# Reading a minibinder's interface with a DUF5615 protein

The starting design was a 94-residue minibinder that sat on its target, a DUF5615 domain-containing protein from Actinomycetota, using one short strand and two helices.

Target sequence: MRLILDEMHAAVIAETLRDDGHDVVAVTEMPDLRGISDENLLEYGAVAERAVVTENIGDFVAIARRWVAAETPHAGLILTNPTRFNRASLAYPGVVIVALRDLLETSPITGDSWFWWL

Starting binder: SIKKYIKSLLEAAEEVGDLKPDPDDPNLFRASSKFREVLRSIDELYEAAEESDEEEVKKLFKKVIKLLKKMSEQERKAVYMILYYELKKVEEEQ

Here is the predicted structure of the unmutated complex.
Amino acid sequence: MRLILDEMHAAVIAETLRDDGHDVVAVTEMPDLRGISDENLLEYGAVAERAVVTENIGDFVAIARRWVAAETPHAGLILTNPTRFNRASLAYPGVVIVALRDLLETSPITGDSWFWWL
Amino acid sequence: SIKKYIKSLLEAAEEVGDLKPDPDDPNLFRASSKFREVLRSIDELYEAAEESDEEEVKKLFKKVIKLLKKMSEQERKAVYMILYYELKKVEEEQ
Repeated sequence: MRLILDEMHAAVIAETLRDDGHDVVAVTEMPDLRGISDENLLEYGAVAERAVVTENIGDFVAIARRWVAAETPHAGLILTNPTRFNRASLAYPGVVIVALRDLLETSPITGDSWFWWL
Repeated sequence: SIKKYIKSLLEAAEEVGDLKPDPDDPNLFRASSKFREVLRSIDELYEAAEESDEEEVKKLFKKVIKLLKKMSEQERKAVYMILYYELKKVEEEQ
């Protein structure tokens, strides 16, 4: 499973998971994606076969609902609740790294257009 | 306004289920034909509401309730979470 983190998530999450051997990139590491809209990021993920990891749950869920209704596939959506994964907490970004590592190592998700509330 | 329809759909999804879903709980969901049909019906309901077609809204609401009753608890939770976060988005835009 291949991931792309939206701009809100720290690049160190992607770096750490890559050190573990997982294929993970962050928008913040990719100058060509600077300022990318939520829908264009989901489209980028669909083409690149990368599930999008985001805390912007409302915006992405609304887009993905329309895509599912229109039978437009995406490569997966991983939703990080900012209450559980608070970026101002001392546990961040470690708490996100642990949760994503567990997902990548224990729950191989297949298919398209899936949602995961992390 | 679309907000009242989201609220009504959210309440219906909660009532069909036996327990109030916790939107903070982890949940994997894969798209299915029933899940797609529910989301399509919700889209059509929003369009009918935008056009002030009250009869079509009533028909679509009843259709969504029937579909919710036929889906698994995991699928209903996914619909609930989608409606929950869409409502939060609309409330933040006000």

The binder's strand paired with a target strand, its N27 and F29 making backbone hydrogen bonds to the target's W117 and F115. Binder helix 2 lay against the target helix carrying R65, V68 and A69. Binder helix 4 covered target residues I57, V61 and W117 and formed salt bridges with D59 and R65.

Every structure and every effect on binding described here came from a computational prediction, and none was measured. Each mutant carried one substitution and was compared with the parent sequence, the best design up to that point.

## R30->Q

Binder R30, in the loop after the strand, hydrogen-bonded to the backbone of target T110. With glutamine there, the mutant was level with the parent sequence by the score, and R30 stayed.

Q30 only grazed target W114, and binder L28 lost its packing on target I109. The hydrogen bond from arginine was apparently dispensable.

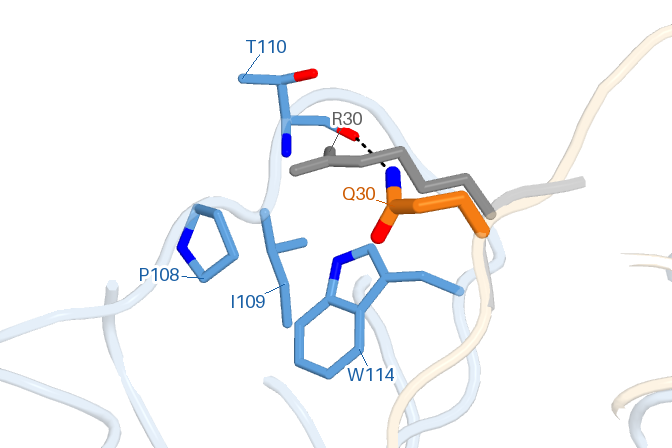
R30->Q beside target P108, I109, T110 and W114, with the old side chain in gray, the new one in orange and target residues in blue. The close-ups each come from a single predicted structure, whose polar contacts are dashed; the discussion ignores those that don't recur across predictions.

## D43->T

On binder helix 2, D43 formed a salt bridge with target R65. The threonine mutant was superior by the score and became the parent sequence.

T43 hydrogen-bonded to R65 and also packed against target A69. Threonine offers both a hydroxyl and a methyl group, which probably suited a spot between a charged side chain and a small nonpolar one. Binder E86 still supplied R65 with a negative partner.

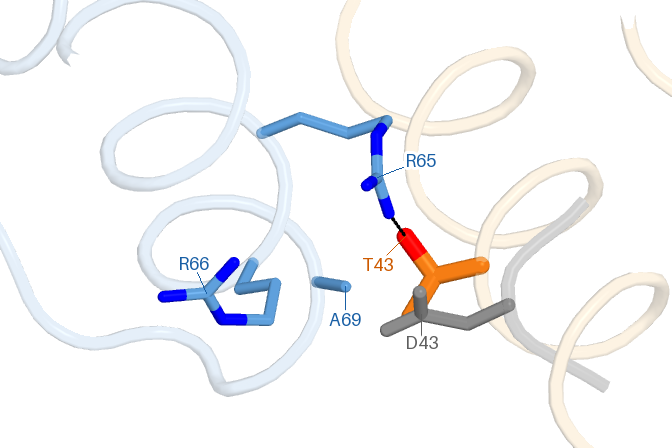
D43->T with target R65, R66 and A69.

## L28->F

In the new parent sequence, the binder's strand residue L28 made only glancing contact with target F115, W116 and W117. Phenylalanine proved superior by the score and was carried forward.

F28 packed against target I109, W114 and W116, as leucine had in the starting model. Binder P26 also gained contact with target L118, and binder R30 with W114. The larger side chain may have helped seat this whole stretch, though the ring's own packing need not have been the cause.

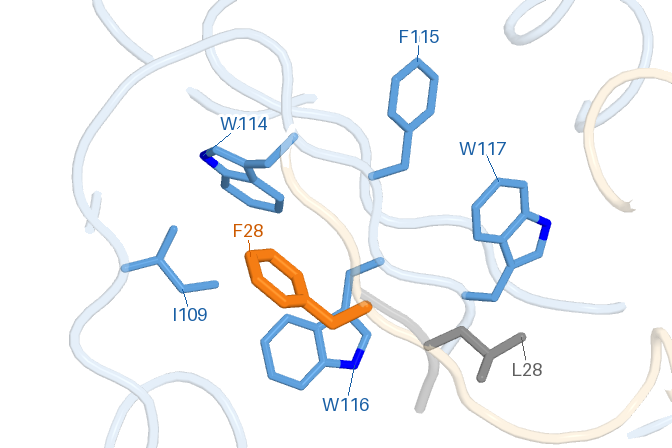
L28->F among target I109, W114, F115, W116 and W117.

## E86->K

E86, on binder helix 4, lay against target A62 and R65 and made a salt bridge with the arginine. Reversing its charge gave a mutant that was far inferior by the score, and it was dropped.

The prediction could not place this binder on the target with confidence, so there were no reliable new contacts to read. Lysine presumably both removed an attraction to R65 and introduced a repulsion.

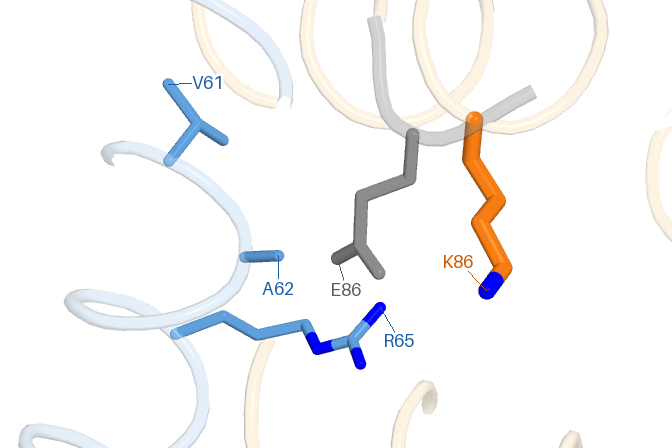
E86->K near target V61, A62 and R65.

## L39->Y

Binder L39 rested on target R65 and V68 from helix 2. By the score, tyrosine was far inferior, and the parent sequence kept its leucine.

Y39 touched the same two residues, so the contacts alone did not explain the drop. A plausible inference is that a large, rigid ring fitted poorly where the two helices met.

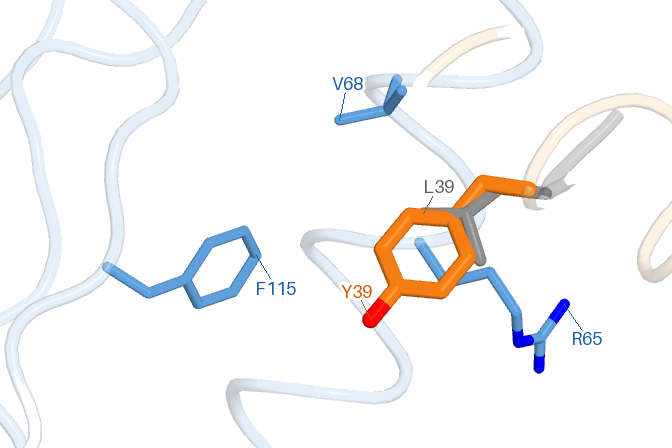
L39->Y with target R65, V68 and F115.

## N27->K

The binder's N27 paired its backbone with target W117 and also packed against that residue. The lysine mutant came out inferior by the score and was set aside.

K27 kept the backbone hydrogen bond and packed on target W116, but it brought a positive charge close to target R84. Binder R30 also shifted, gaining a hydrogen bond to target T110 and leaving W114. Repulsion from R84 was the likeliest cost.

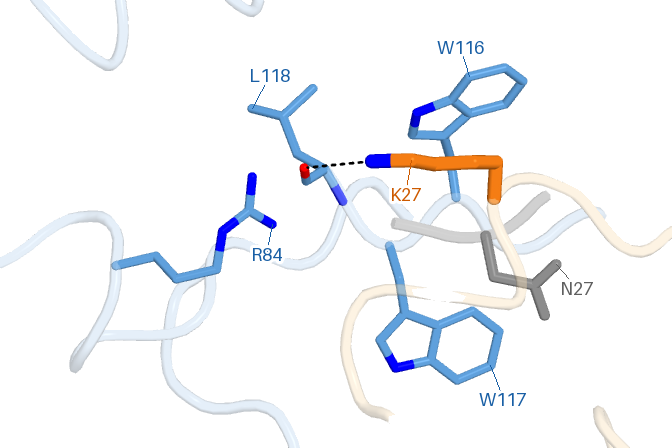
N27->K alongside target R84, W116, W117 and L118.

## F29->V

F29, further along the binder strand, made a backbone hydrogen bond with target F115. Substituting valine yielded a mutant superior by the score, which took over as the parent sequence.

V29 kept that bond and added packing on F115. Binder A78 now reached target W117, while binder R30 lost contact with W114. Valine is compact, nonpolar and well suited to strands, and it may have let the two surfaces settle closer together.

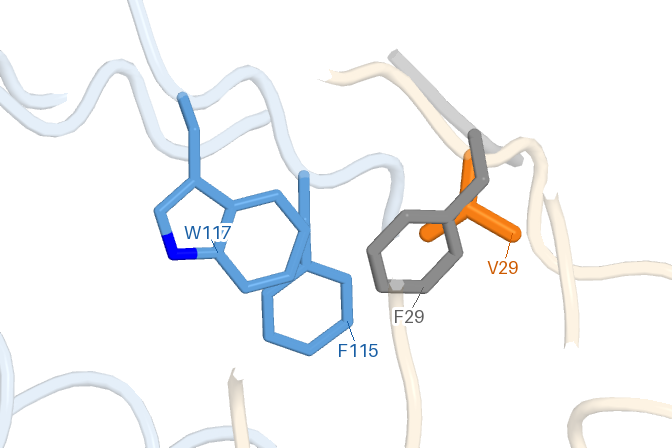
F29->V with target F115 and W117.

## I82->V

From binder helix 4, I82 packed against target V61, F115 and W117. Trimming it to valine left the score essentially unchanged, and isoleucine was retained.

V82 held on to W117 alone. The other two contacts seemed to add little, at least while a branched nonpolar side chain still met the tryptophan.

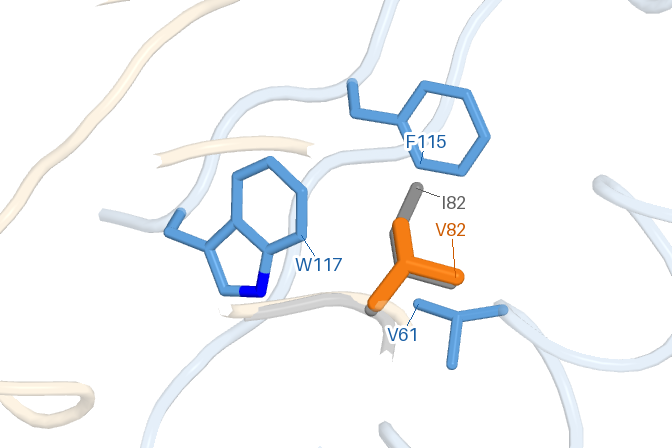
I82->V facing target V61, F115 and W117.

## E86->L

This substitution put an uncharged side chain in place of binder E86, which packed on target A62 and R65 and formed a salt bridge with the latter. The result was far inferior by the score, so E86 remained.

L86 packed on target V61 and A62 but had no contact with R65. Binder K89 moved off target G58 and D59 and onto A62, and binder P26 picked up target R84. Since lysine and leucine both fared badly, the acid's pairing with R65 probably mattered in itself, and new hydrophobic contact could not replace it.

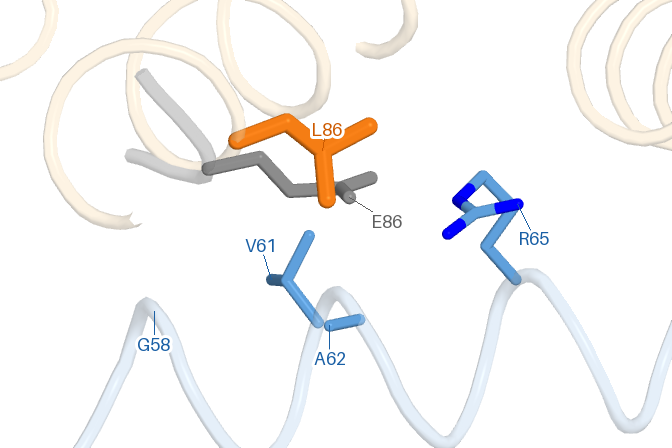
E86->L with target G58, V61, A62 and R65.

## F28->R

Binder F28 lay on the patch formed by target I109, W114 and W116. An arginine here was about equal by the score, and the parent sequence kept phenylalanine.

R28 packed on W116 only. Binder R30 exchanged its hydrogen bond to target T110 for packing on I109, and binder N27 stopped packing on target W117. An aromatic ring was evidently not required. Arginine and phenylalanine both have flat groups that can lie against tryptophan, which may be what they offered over leucine.

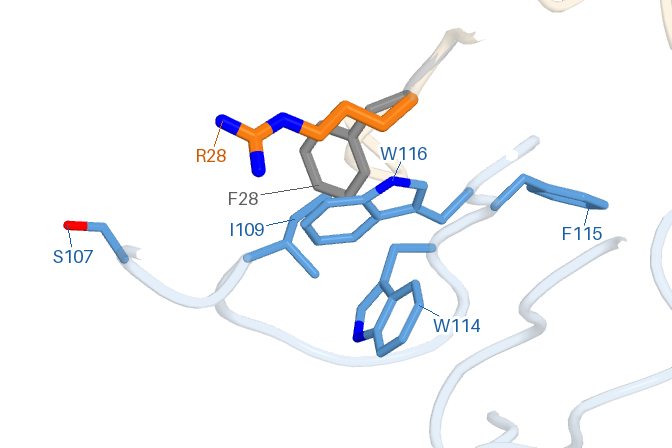
F28->R near target S107, I109, W114, F115 and W116.

## D25->F

D25, in the binder loop leading into the strand, scarcely reached target W117. The score rated phenylalanine inferior, and it was not adopted.

F25 came no closer to packing on W117, and its neighbour P26 lost contact with target L118. Aspartate often stabilizes turns, so the substitution may have disturbed the loop while leaving a hydrophobic ring without a partner.

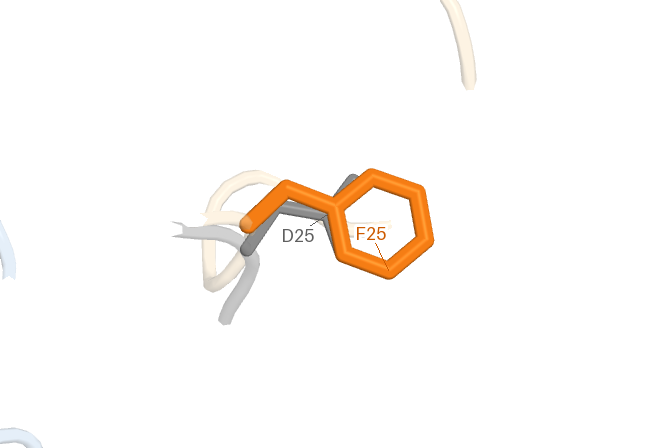
D25->F, with no target residue near enough to be drawn.

## Y85->F

Y85, on binder helix 4, packed against target I57 and hydrogen-bonded to target N81. Removing its hydroxyl made no real difference to the score, and tyrosine stayed.

F85 still packed on I57, and binder D24 gained a contact with target T83. The hydrogen bond appeared to be optional when a ring remained in place.

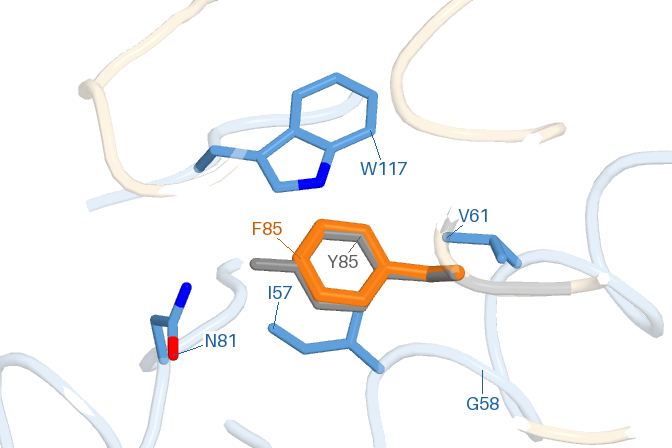
Y85->F with target I57, G58, V61, N81 and W117.

## L39->A

Here binder L39, which packed on target R65 and V68, was cut back to a methyl group. Mutant and parent sequence were comparable by the score, so leucine was kept.

A39 touched target V68 and A69. Around it, binder A31 and F35 gained contact with V68 and binder I42 with R65, while binder T43 lost A69. Neighbours seemed able to make up for a smaller side chain. Taken with the tyrosine result, this suggested that the position tolerated lost bulk much more readily than added bulk.

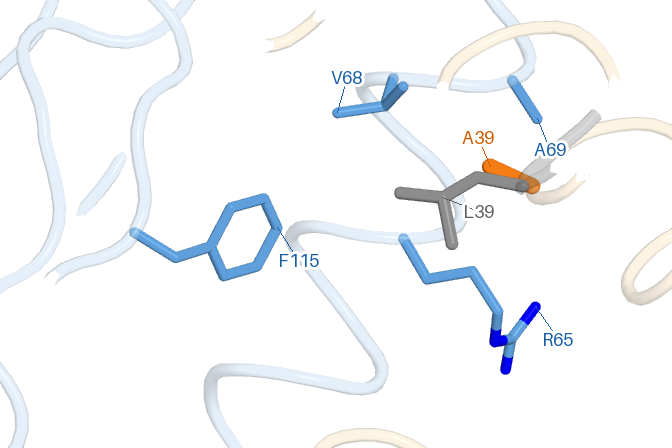
L39->A beside target R65, V68, A69 and F115.

## Y46->F

On binder helix 2, Y46 lay against target R65. Phenylalanine was neither superior nor inferior by the score, and the parent sequence was left as it was.

F46 packed on R65 too. Either ring can rest against an arginine side chain, and the hydroxyl apparently contributed little.

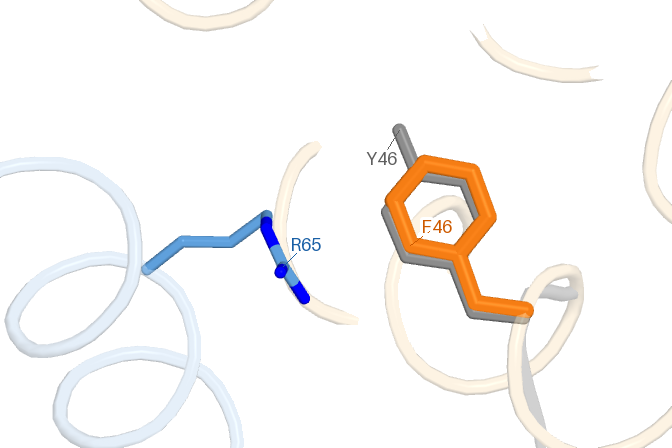
Y46->F next to target R65.

## I42->V

Binder I42, also on helix 2, just brushed target R65. The valine mutant roughly tied with the parent sequence by the score and was not carried forward.

V42 was equally marginal to the interface. A conservative substitution at such a position probably had little to alter.

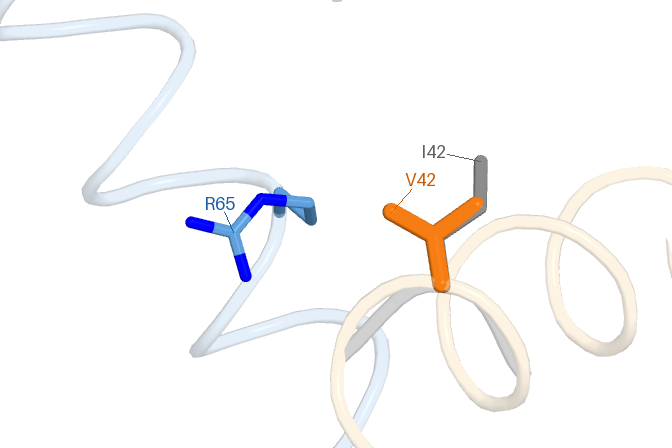
I42->V with target R65.

## R36->Q

R36, on binder helix 2, packed on target V68 and formed a salt bridge with target D112. The score stayed about the same with glutamine, and arginine was retained.

Q36 preserved the V68 contact without the salt bridge. Unlike the pairing of binder E86 with target R65, this one looked expendable, a reminder that salt bridges in one model can differ greatly in their predicted worth.

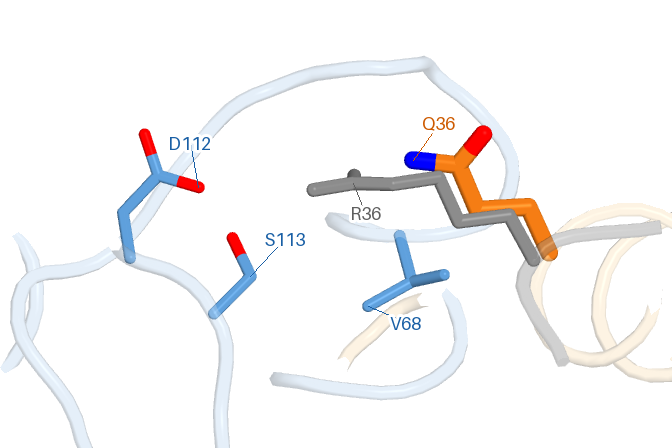
R36->Q with target V68, D112 and S113.

## V29->D

Binder V29 both packed on target F115 and hydrogen-bonded to its backbone. With aspartate in its place, the mutant was far inferior by the score and was discarded.

D29 lost both interactions and merely skimmed target I109. Binder P26 no longer packed on target L118, nor binder N27 on W117, and binder R30 lost its bond to T110. Aspartate is a poor strand former and costly to bury, which likely loosened the whole segment.

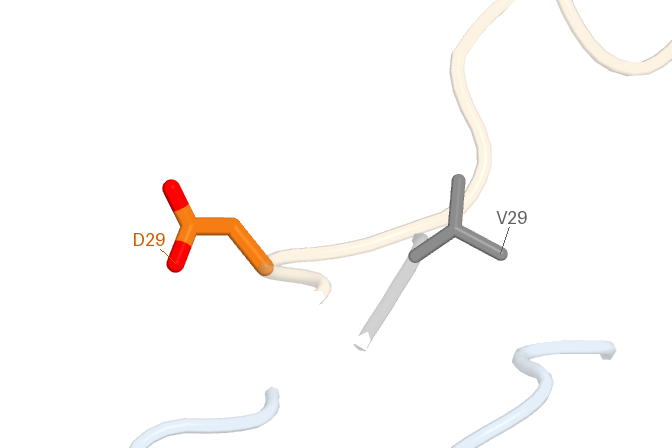
V29->D, with the old binder laid onto the new pose and no target residue near enough to be drawn.

## V29->K

Lysine was also tried in place of binder V29, with its packing and backbone bond to target F115. By the score this mutant was far inferior, and valine stayed.

K29 maintained the backbone hydrogen bond but did not pack on F115, and binder R40 gained a bond to the backbone of target A69. Strand pairing alone was therefore not enough. With both charges faring badly and valine outdoing phenylalanine, the site appeared to prefer a small nonpolar side chain.

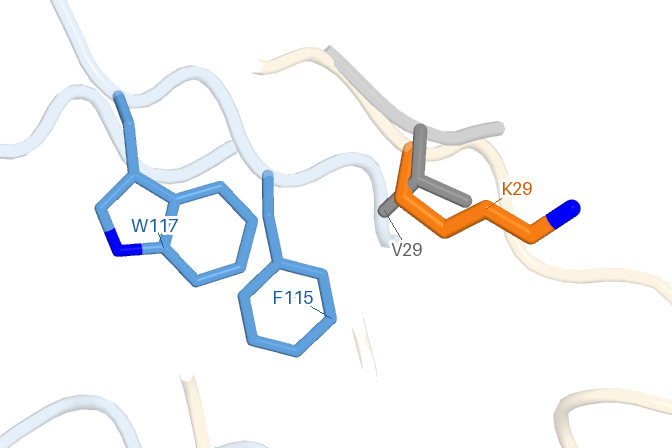
V29->K with target F115 and W117.

## The resulting design

The best design carried D43->T, L28->F and F29->V. It was far superior to the starting design by the score, and its interface was predicted with confidence.

Final binder: SIKKYIKSLLEAAEEVGDLKPDPDDPNFVRASSKFREVLRSITELYEAAEESDEEEVKKLFKKVIKLLKKMSEQERKAVYMILYYELKKVEEEQ

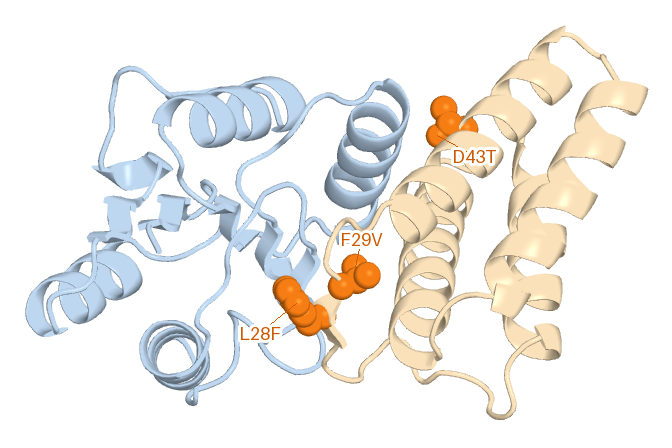
The whole final complex, with the target in pale blue, the binder in pale orange and the side chains that differ from the start as orange spheres.

## What this target wants from a binder

The predictions favor a binder strand paired with target F115 and W117 through positions 27 and 29. Binder position 29 did best with a compact nonpolar residue, valine, and very poorly with either charge. At position 28, facing target W116, phenylalanine was preferred to leucine, and arginine served about as well.

The other anchor was target R65. The predictions strongly favor keeping glutamate at binder position 86 to pair with it, and prefer threonine to aspartate at 43, where it also reached target A69. Binder position 39 accepted leucine or alanine. Nonpolar side chains at 82 and rings at 46 and 85 tolerated conservative trimming, and neither binder R30 nor R36 needed its charge.

The things to avoid, on these predictions, are a charge at binder position 29, loss of the acid at 86, a bulky ring at 39, a positive residue at 27 near target R84, and phenylalanine in place of the loop aspartate at 25.